Student: How does the starting design, an 84-residue minibinder, sit on this putative gamma-glutamylcyclotransferase from Microbacteriaceae?

Target: MSRWAHDDQRPLFAYGSLQFPMVHNAVLGRRAEIVRAQVSDWVPVRLSNRPFPALVSRSGAVTEGILFLDLSVDERSAMDEFEGPFYDLVGVRTIEGVDAVTYAANTTAPLSHVDEDHTRLVKWSPETFIRGDLPDYESRLVSWLAS

Starting binder: SKIYILKLTGKNGDKKKMKKLEFKLRILQAEVLADLAMENGVPEDYDDEFSEELDKVYKKLDKKSKKIAKKKGFKAEVVEVDDN

This is the structural model for those sequences.
């Protein structure tokens, strides 16, 4: 089921890995049109199980990111699939005055630490990735393809 | 900058199965690339070291995608798309 409201045409604010062209091009199957943006009163926090961020409400904080302006319905579904189950789609307003949506932490998200630098996400430990993440990735691949 | 898109082709008229698999493989590719970006950071200009590591990741993704697609009766290739 899509997390996007029925007639929602608001741009998507992204603050994590979707900011990288190599990531969002793969998700969308095309190059995206993006603009830079900032949201107030939100801060990214690292998930405890992956070095990915999840946005949580925090008065006075400012988080930098990008807006995807013209996602199709199918592309919105791709974003839902990529983001997975730890996020809800919520309304935000950028400092520039744009009403947008973003994937913010939901109540099931396993949050870790607050990252004050929203443009620099908490990096993976190289030791952790080398030892364990590749076998876990192969298991996820098998499970995902079975569904 | 380079844009690589996963494409599947097949002789059969089973386009729904092909597009569903293509979508799933593309999302999985995106997840692997996201892991790379979060581990290393992505430099504004890809230097030789990052480019080499990215090439290794794409080769692994290509090999695995071809294996999975072949088992399902499809051909997979990663197609470079123009930047214009």
């Amino acid at each position: 089921m899509s997390r996007w409201a029925h007639d929602d045409q608001r741009p998507l604010f992204a603050y994590g890995s979707l900011q990288f062209p190599m990531v969002h091009n793969a998700v969308l199957g095309r190059r995206a049109e993006i603009v830079r943006a900032q949201v107030s009163d939100w801060v990214p926090v690292r998930l405890s199980n992956r070095p990915f961020p999840a946005l949580v409400s925090r008065s006075g904080a400012v988080t930098e990111g990008i807006l995807f302006l013209d996602l199709s319905v199918d592309e919105r579904s791709a974003m839902d699939e990529f983001e997975g189950p730890f996020y809800d789609l919520v309304g935000v307003r950028t400092i520039e005055g744009v009403d947008a949506v973003t994937y913010a932490a939901n109540t099931t998200a396993p949050l870790s630490h607050v990252d004050e630098d929203h443009t620099r996400l908490v990096k993976w430990s190289p030791e952790t990735f080398i030892r364990g993440d590749l076998p876990d990735y192969e298991s996820r691949l098998v499970s995902w393809l079975a569904s | 900058s380079k844009i690589y898109i996963l494409k599947l082709t097949g002789k059969n008229g089973d386009k729904k199965k092909m597009k569903k698999l293509e979508f799933k493989l593309r999302i999985l590719q995106a997840e692997v690339l996201a892991d790379l970006a979060m581990e290393n950071g992505v430099p504004e200009d890809y230097d030789d070291e990052f480019s080499e590591e990215l090439d290794k990741v794409y080769k692994k993704l290509d090999k695995k995608s071809k294996k999975i697609a072949k088992k399902k009766g499809f051909k997979a290739e990663v197609v470079e798309v123009d930047d214009n």

Tutor: Its first helix lies across target Val27, Phe52, Phe82 and Tyr137, while its second reaches target Met22, Glu138 and Leu145. All structures and outcomes here are model predictions, untested by experiment.

Student: What do the binder substitutions p.Asp35Thr and p.Lys64Ile do together?

Tutor: Predicted binding is improved. In the first helix, Asp35 forms salt bridges with target Arg50 and Arg140, whereas Thr35 rests against target Asp133. In the second, position 64 trades its salt bridge with target Glu138 for packing. This mutant cannot apportion the credit, but it becomes the running best.

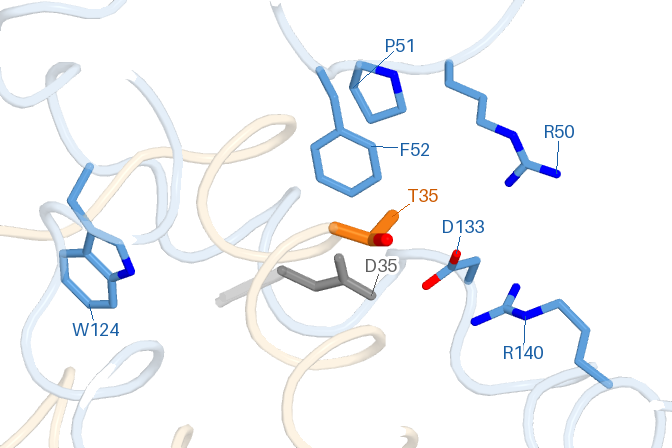
Binder p.Asp35Thr near target Arg50, Asp133 and Arg140, with the old side chain gray, the new orange and target residues blue. In every panel, a dashed line is a polar contact in that particular model; the text follows the consensus of the predictions, so the two can differ.

Student: On that background, what about p.Val32Ile with p.Met38Leu, both in the first helix?

Tutor: Predicted binding is much weaker. Ile32 keeps target Tyr137 and adds Phe129, while Leu38 retains methionine's partners, target Ser17, Pro51 and Phe52. These contacts leave the drop unexplained.

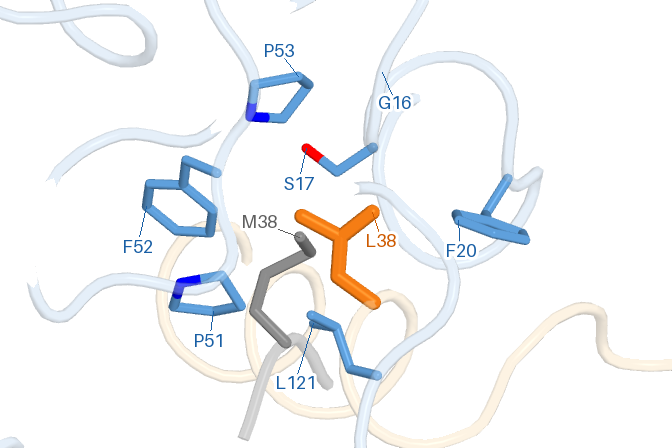
Binder p.Met38Leu among target Ser17, Pro51 and Phe52.

Student: And p.Thr35Asp with p.Met38Leu?

Tutor: This is a far poorer predicted binder. Asp35 regains its salt bridge to target Arg50 and Leu38 keeps the same neighbours, so restoring a charge pair is not enough.

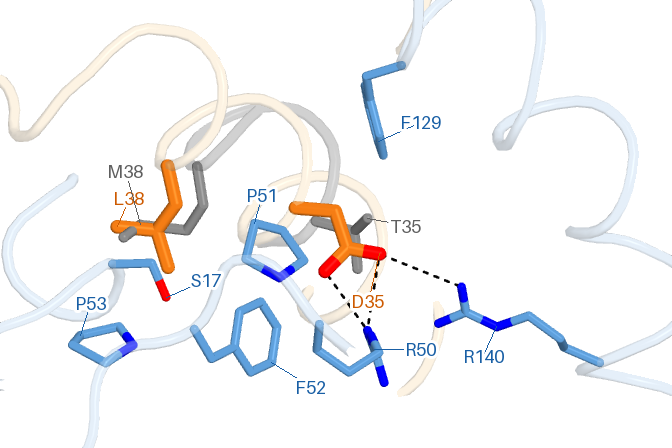
Binder p.Met38Leu and p.Thr35Asp near target Arg50, Pro51 and Phe52.

Student: Suppose p.Thr35Asp accompanies p.Pro43Glu, in the loop between the helices?

Tutor: Predicted binding is greatly reduced. Asp35 again pairs with target Arg50, but Glu43 finds no stable partner, whereas proline lies against target Trp124. Either substitution could be responsible.

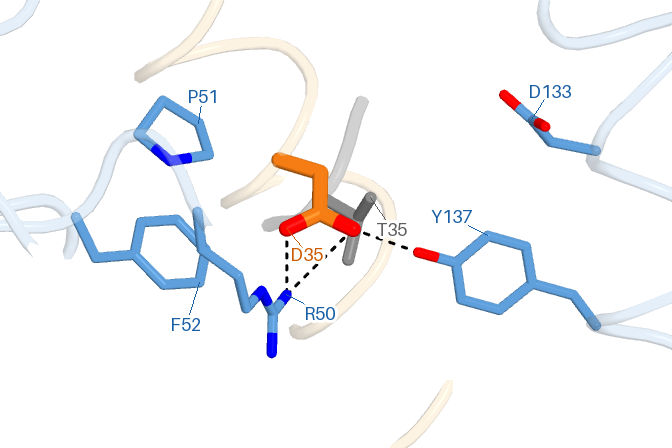
Binder p.Thr35Asp near target Arg50 and Asp133.

Student: What does p.Met38Leu do alone?

Tutor: It is predicted to diminish binding sharply. Leu38 keeps target Ser17 and Phe52 but loses Pro51, and binder Ala34 leaves target Phe52. Since Pro51 contact survives in the earlier leucine mutants, the likelier problem is shape: flexible, unbranched methionine may fit better.

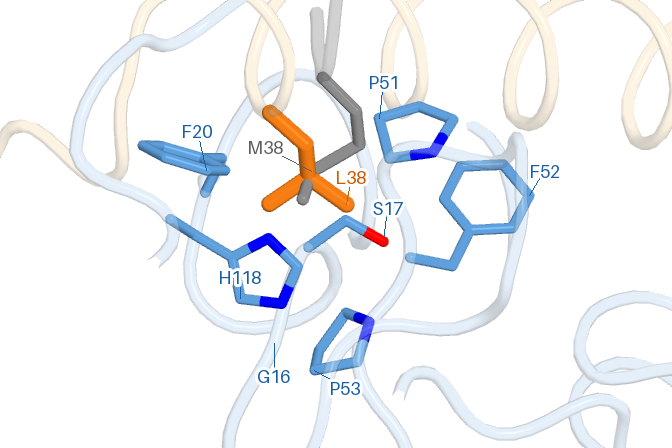
Binder p.Met38Leu beside target Ser17, Pro51 and Phe52.

Student: How about p.Glu31Met, also in the first helix, with p.Met38Leu?

Tutor: Predicted binding is far weaker. Glu31 and Met38 lie against target Phe82 and Phe52 respectively, but the mutant cannot be placed reliably, so its contacts are unknown.

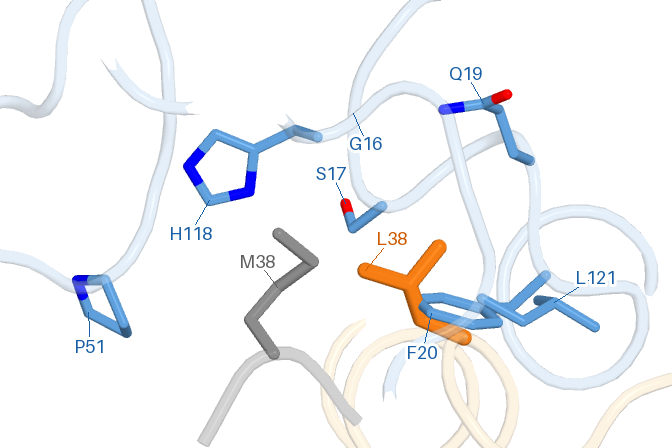
Binder p.Met38Leu near target Ser17, Phe20 and Pro51, with the mutant overlaid on the earlier pose.

Student: And p.Thr35Asp by itself?

Tutor: Predicted binding falls steeply. Asp35 hydrogen-bonds to target Tyr137 instead of packing on Asp133. This isolates threonine's value, at least alongside binder Ile64. A neutral side chain may be easier to accommodate near acidic target Asp133.

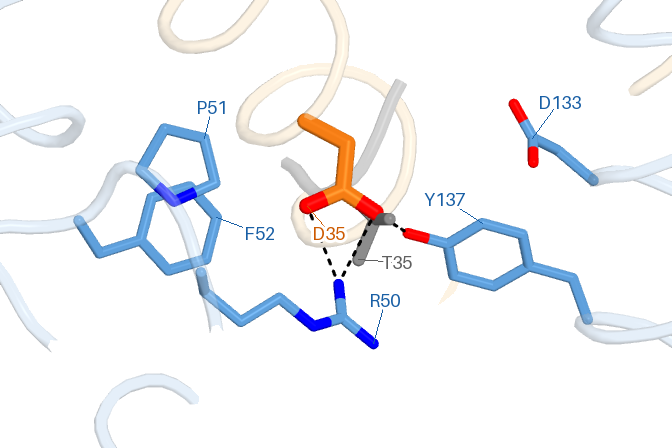
Binder p.Thr35Asp near target Arg50, Asp133 and Tyr137.

Student: What about p.Pro43Glu alone?

Tutor: It makes a much poorer predicted binder. Proline's contact with target Trp124 disappears, and glutamate only grazes target Phe20. Proline's ring probably offers both a nonpolar surface and a stiffer loop.

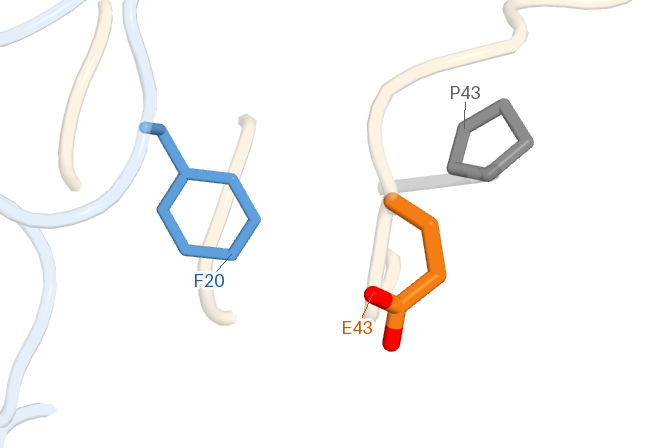
Binder p.Pro43Glu near target Phe20, with the old binder overlaid on the new pose.

Student: And p.Glu31Met alone?

Tutor: Predicted binding is strongly reduced. Both side chains touch target Phe82, though binder Arg26 loses its hydrogen bond to the target Val27 backbone. Glutamate's charge may matter, since it pairs with target Arg140 in the starting design.

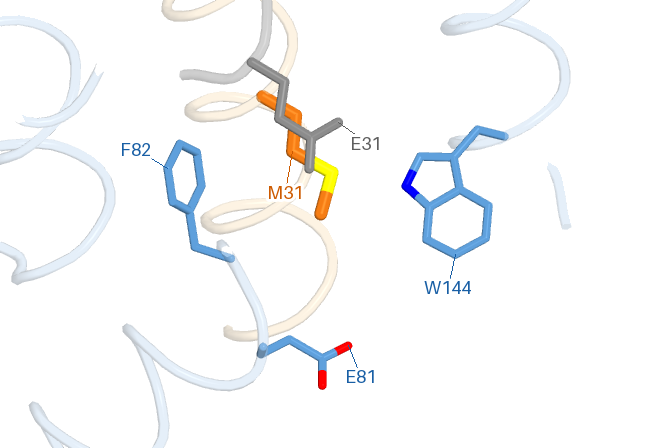
Binder p.Glu31Met beside target Glu81, Phe82 and Trp144.

Student: How does p.Val32Ile fare singly?

Tutor: It is predicted to diminish binding greatly. Isoleucine again adds target Phe129 to Tyr137, while binder Leu28 leaves target Trp144. The extra carbon may crowd an already snug site.

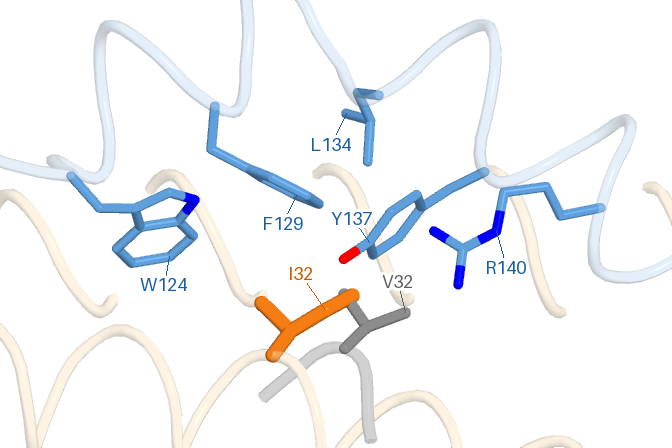
Binder p.Val32Ile near target Phe129 and Tyr137.

Student: What happens with p.Asp83Gly, near the C-terminus?

Tutor: Predicted binding is essentially unchanged. Glycine gives up the salt bridge to target Arg31, suggesting that this peripheral pairing contributes little. The running best keeps Asp83.

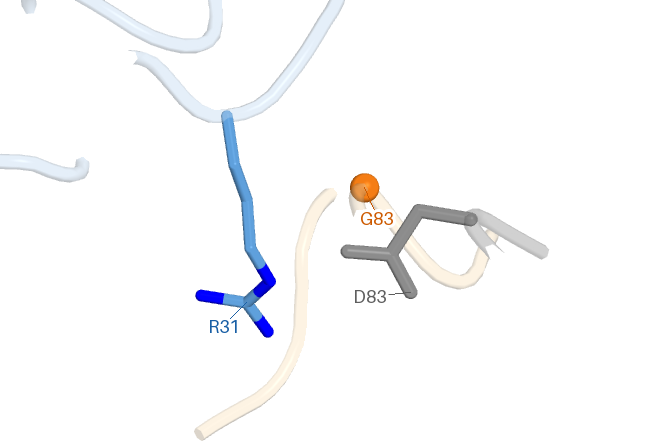
Binder p.Asp83Gly beside target Arg31.

Student: And p.Phe23Leu, in the first helix?

Tutor: Predicted binding is weaker. Phenylalanine touches target Ala78 and Glu81, leucine only Ala78. The broad ring probably covers this target helix better.

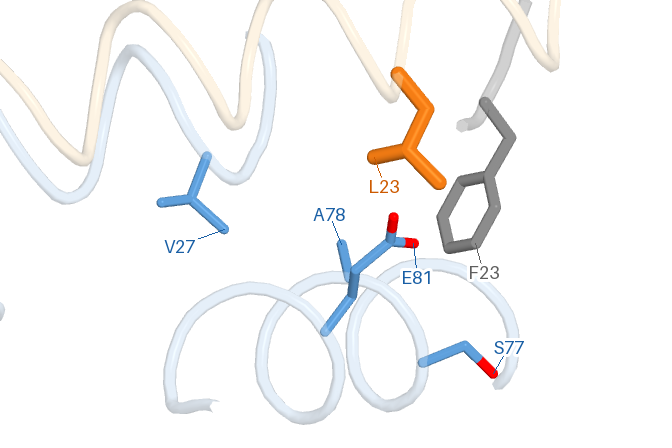
Binder p.Phe23Leu near target Ala78 and Glu81.

Student: What about two loop substitutions, p.Ile3Lys and p.Glu44Arg?

Tutor: Predicted binding is much reduced, and the binder shifts. Ile3 packs against target Asn25, Arg30 and Arg31, whereas Lys3 brings positive charge close to Arg31. Position 44 goes from brushing target Leu121 to contacting Gln19. Repulsion is plausible, but neither substitution is isolated.

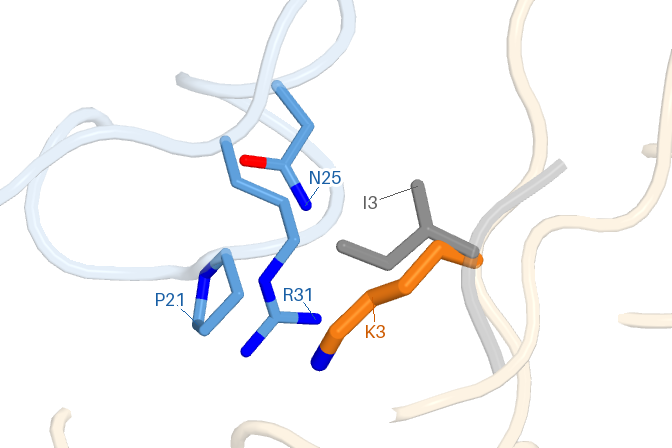
Binder p.Ile3Lys near target Asn25 and Arg31, with the old binder overlaid on the new pose.

Student: And p.Glu31Ile with p.Met38Val?

Tutor: The pair gives a far poorer predicted binder. Ile31 still touches target Phe82, and Val38 adds target Leu121 to methionine's partners. Lost charge or poor shape could contribute, and both newcomers are beta-branched, which helices tend to disfavor.

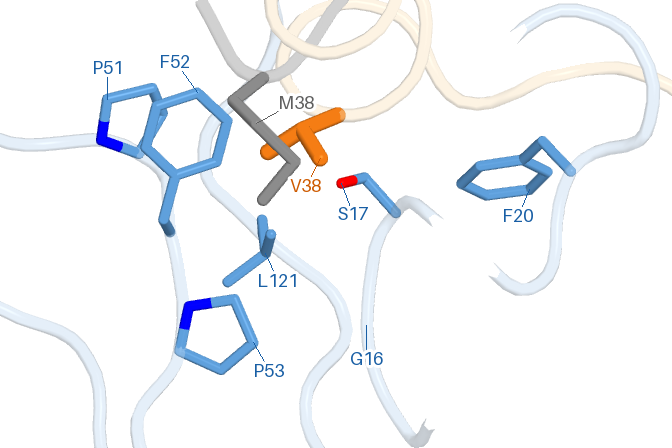
Binder p.Met38Val among target Ser17, Pro51, Phe52 and Leu121.

Student: What does p.Ile27Ala do, midway along the first helix?

Tutor: It is predicted to boost binding. Alanine keeps target Glu81 and Phe82 but gives up Val27 and Ala78. Meanwhile, binder Lys20, Phe23 and Lys24 gain target Trp144, Asp74 and Glu81 respectively. A small, helix-favoring residue may let the helix settle better. This becomes the running best.

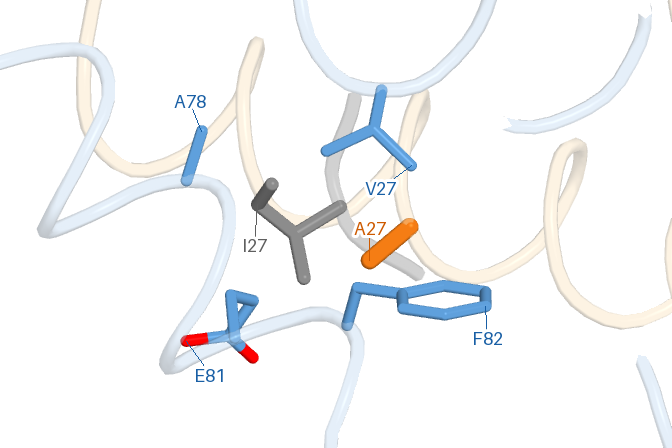
Binder p.Ile27Ala near target Val27, Ala78, Glu81 and Phe82.

Student: From there, how about p.Arg26Gln and p.Leu54Ile, one in each helix?

Tutor: Predicted binding is far weaker. Arg26 skims target Ala26 through Gly29, and Leu54 lies against target Trp124 and Pro126. The mutant has no dependable pose, so the cause is unresolved.

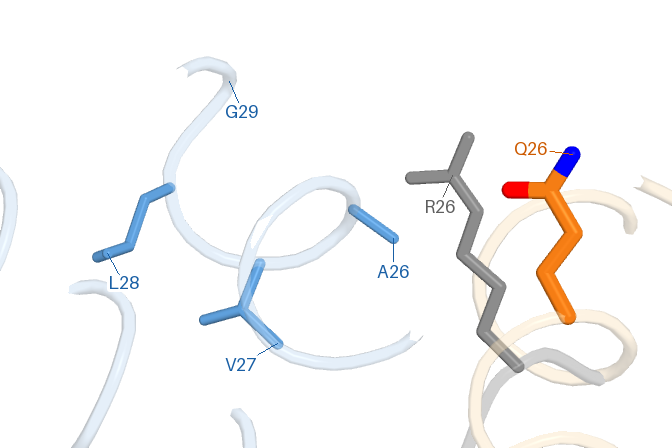
Binder p.Arg26Gln near target Ala26, Val27, Leu28 and Gly29.

Student: And p.Val42Thr with p.Val81Thr, both in loops?

Tutor: Predicted binding is heavily reduced. Val42 packs on target Phe20, which Thr42 merely brushes, and position 81 has no lasting target contact either way. A hydroxyl may suit that aromatic neighbour poorly, though an effect of Thr81 on the fold remains possible.

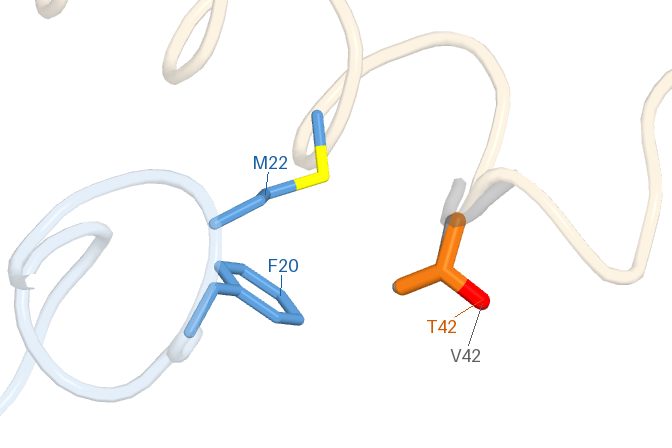
Binder p.Val42Thr beside target Phe20 and Met22.

Student: What does p.Phe23Leu do with Ala27 present?

Tutor: Predicted binding is much weaker, a larger loss than before. Leucine keeps target Ser77 and Ala78 but exchanges Asp74 for Glu81, and binder Met38 leaves target Pro51. The ring may matter more once its neighbour is small.

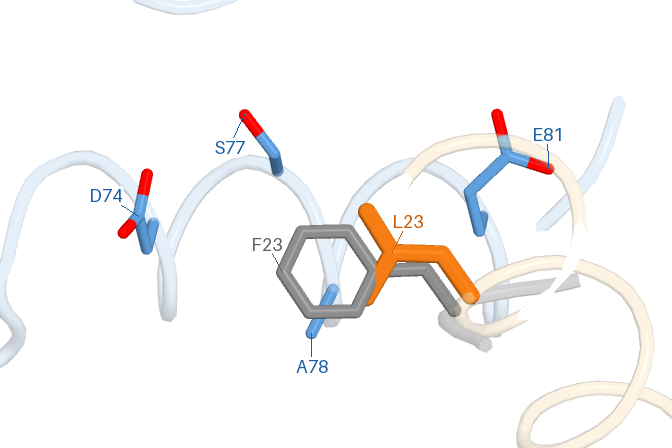
Binder p.Phe23Leu near target Asp74, Ser77, Ala78 and Glu81.

Student: Which design is best overall?

Tutor: The one carrying p.Ile27Ala, p.Asp35Thr and p.Lys64Ile. It is a far better predicted binder than the starting design, with a confidently modelled interface.

Final binder: SKIYILKLTGKNGDKKKMKKLEFKLRALQAEVLATLAMENGVPEDYDDEFSEELDKVYKKLDKISKKIAKKKGFKAEVVEVDDN

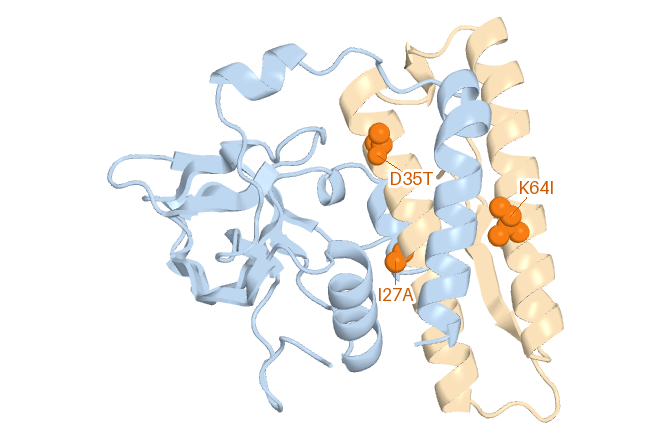
The final complex, with the target pale blue, the binder pale orange and the side chains at 27, 35 and 64 as orange spheres.

Student: So what does this target want from a binder?

Tutor: The predictions favor a closely fitted first helix. That means aromatic Phe23 over target Ala78, small Ala27 against target Glu81 and Phe82, and compact Val32 by target Phe129 and Tyr137. Acidic Glu31 pairs with target Arg50 and Arg140, neutral Thr35 rests on target Trp124, and flexible Met38 fits among target Ser17, Phe20, Pro51 and Phe52.

Beyond that helix, they favor binder Pro43 and, less certainly, nonpolar Val42 by target Phe20. Binder Leu54 and Ile64 pack against target Trp124 and Tyr137 respectively, though their individual contributions are unknown.

They disfavor extra bulk at binder positions 27 and 32, leucine at 23 or 38, acids at 35 or 43, a nonpolar residue at 31, and possibly positive charge near target Arg31. An added contact or salt bridge does not by itself mean stronger predicted binding.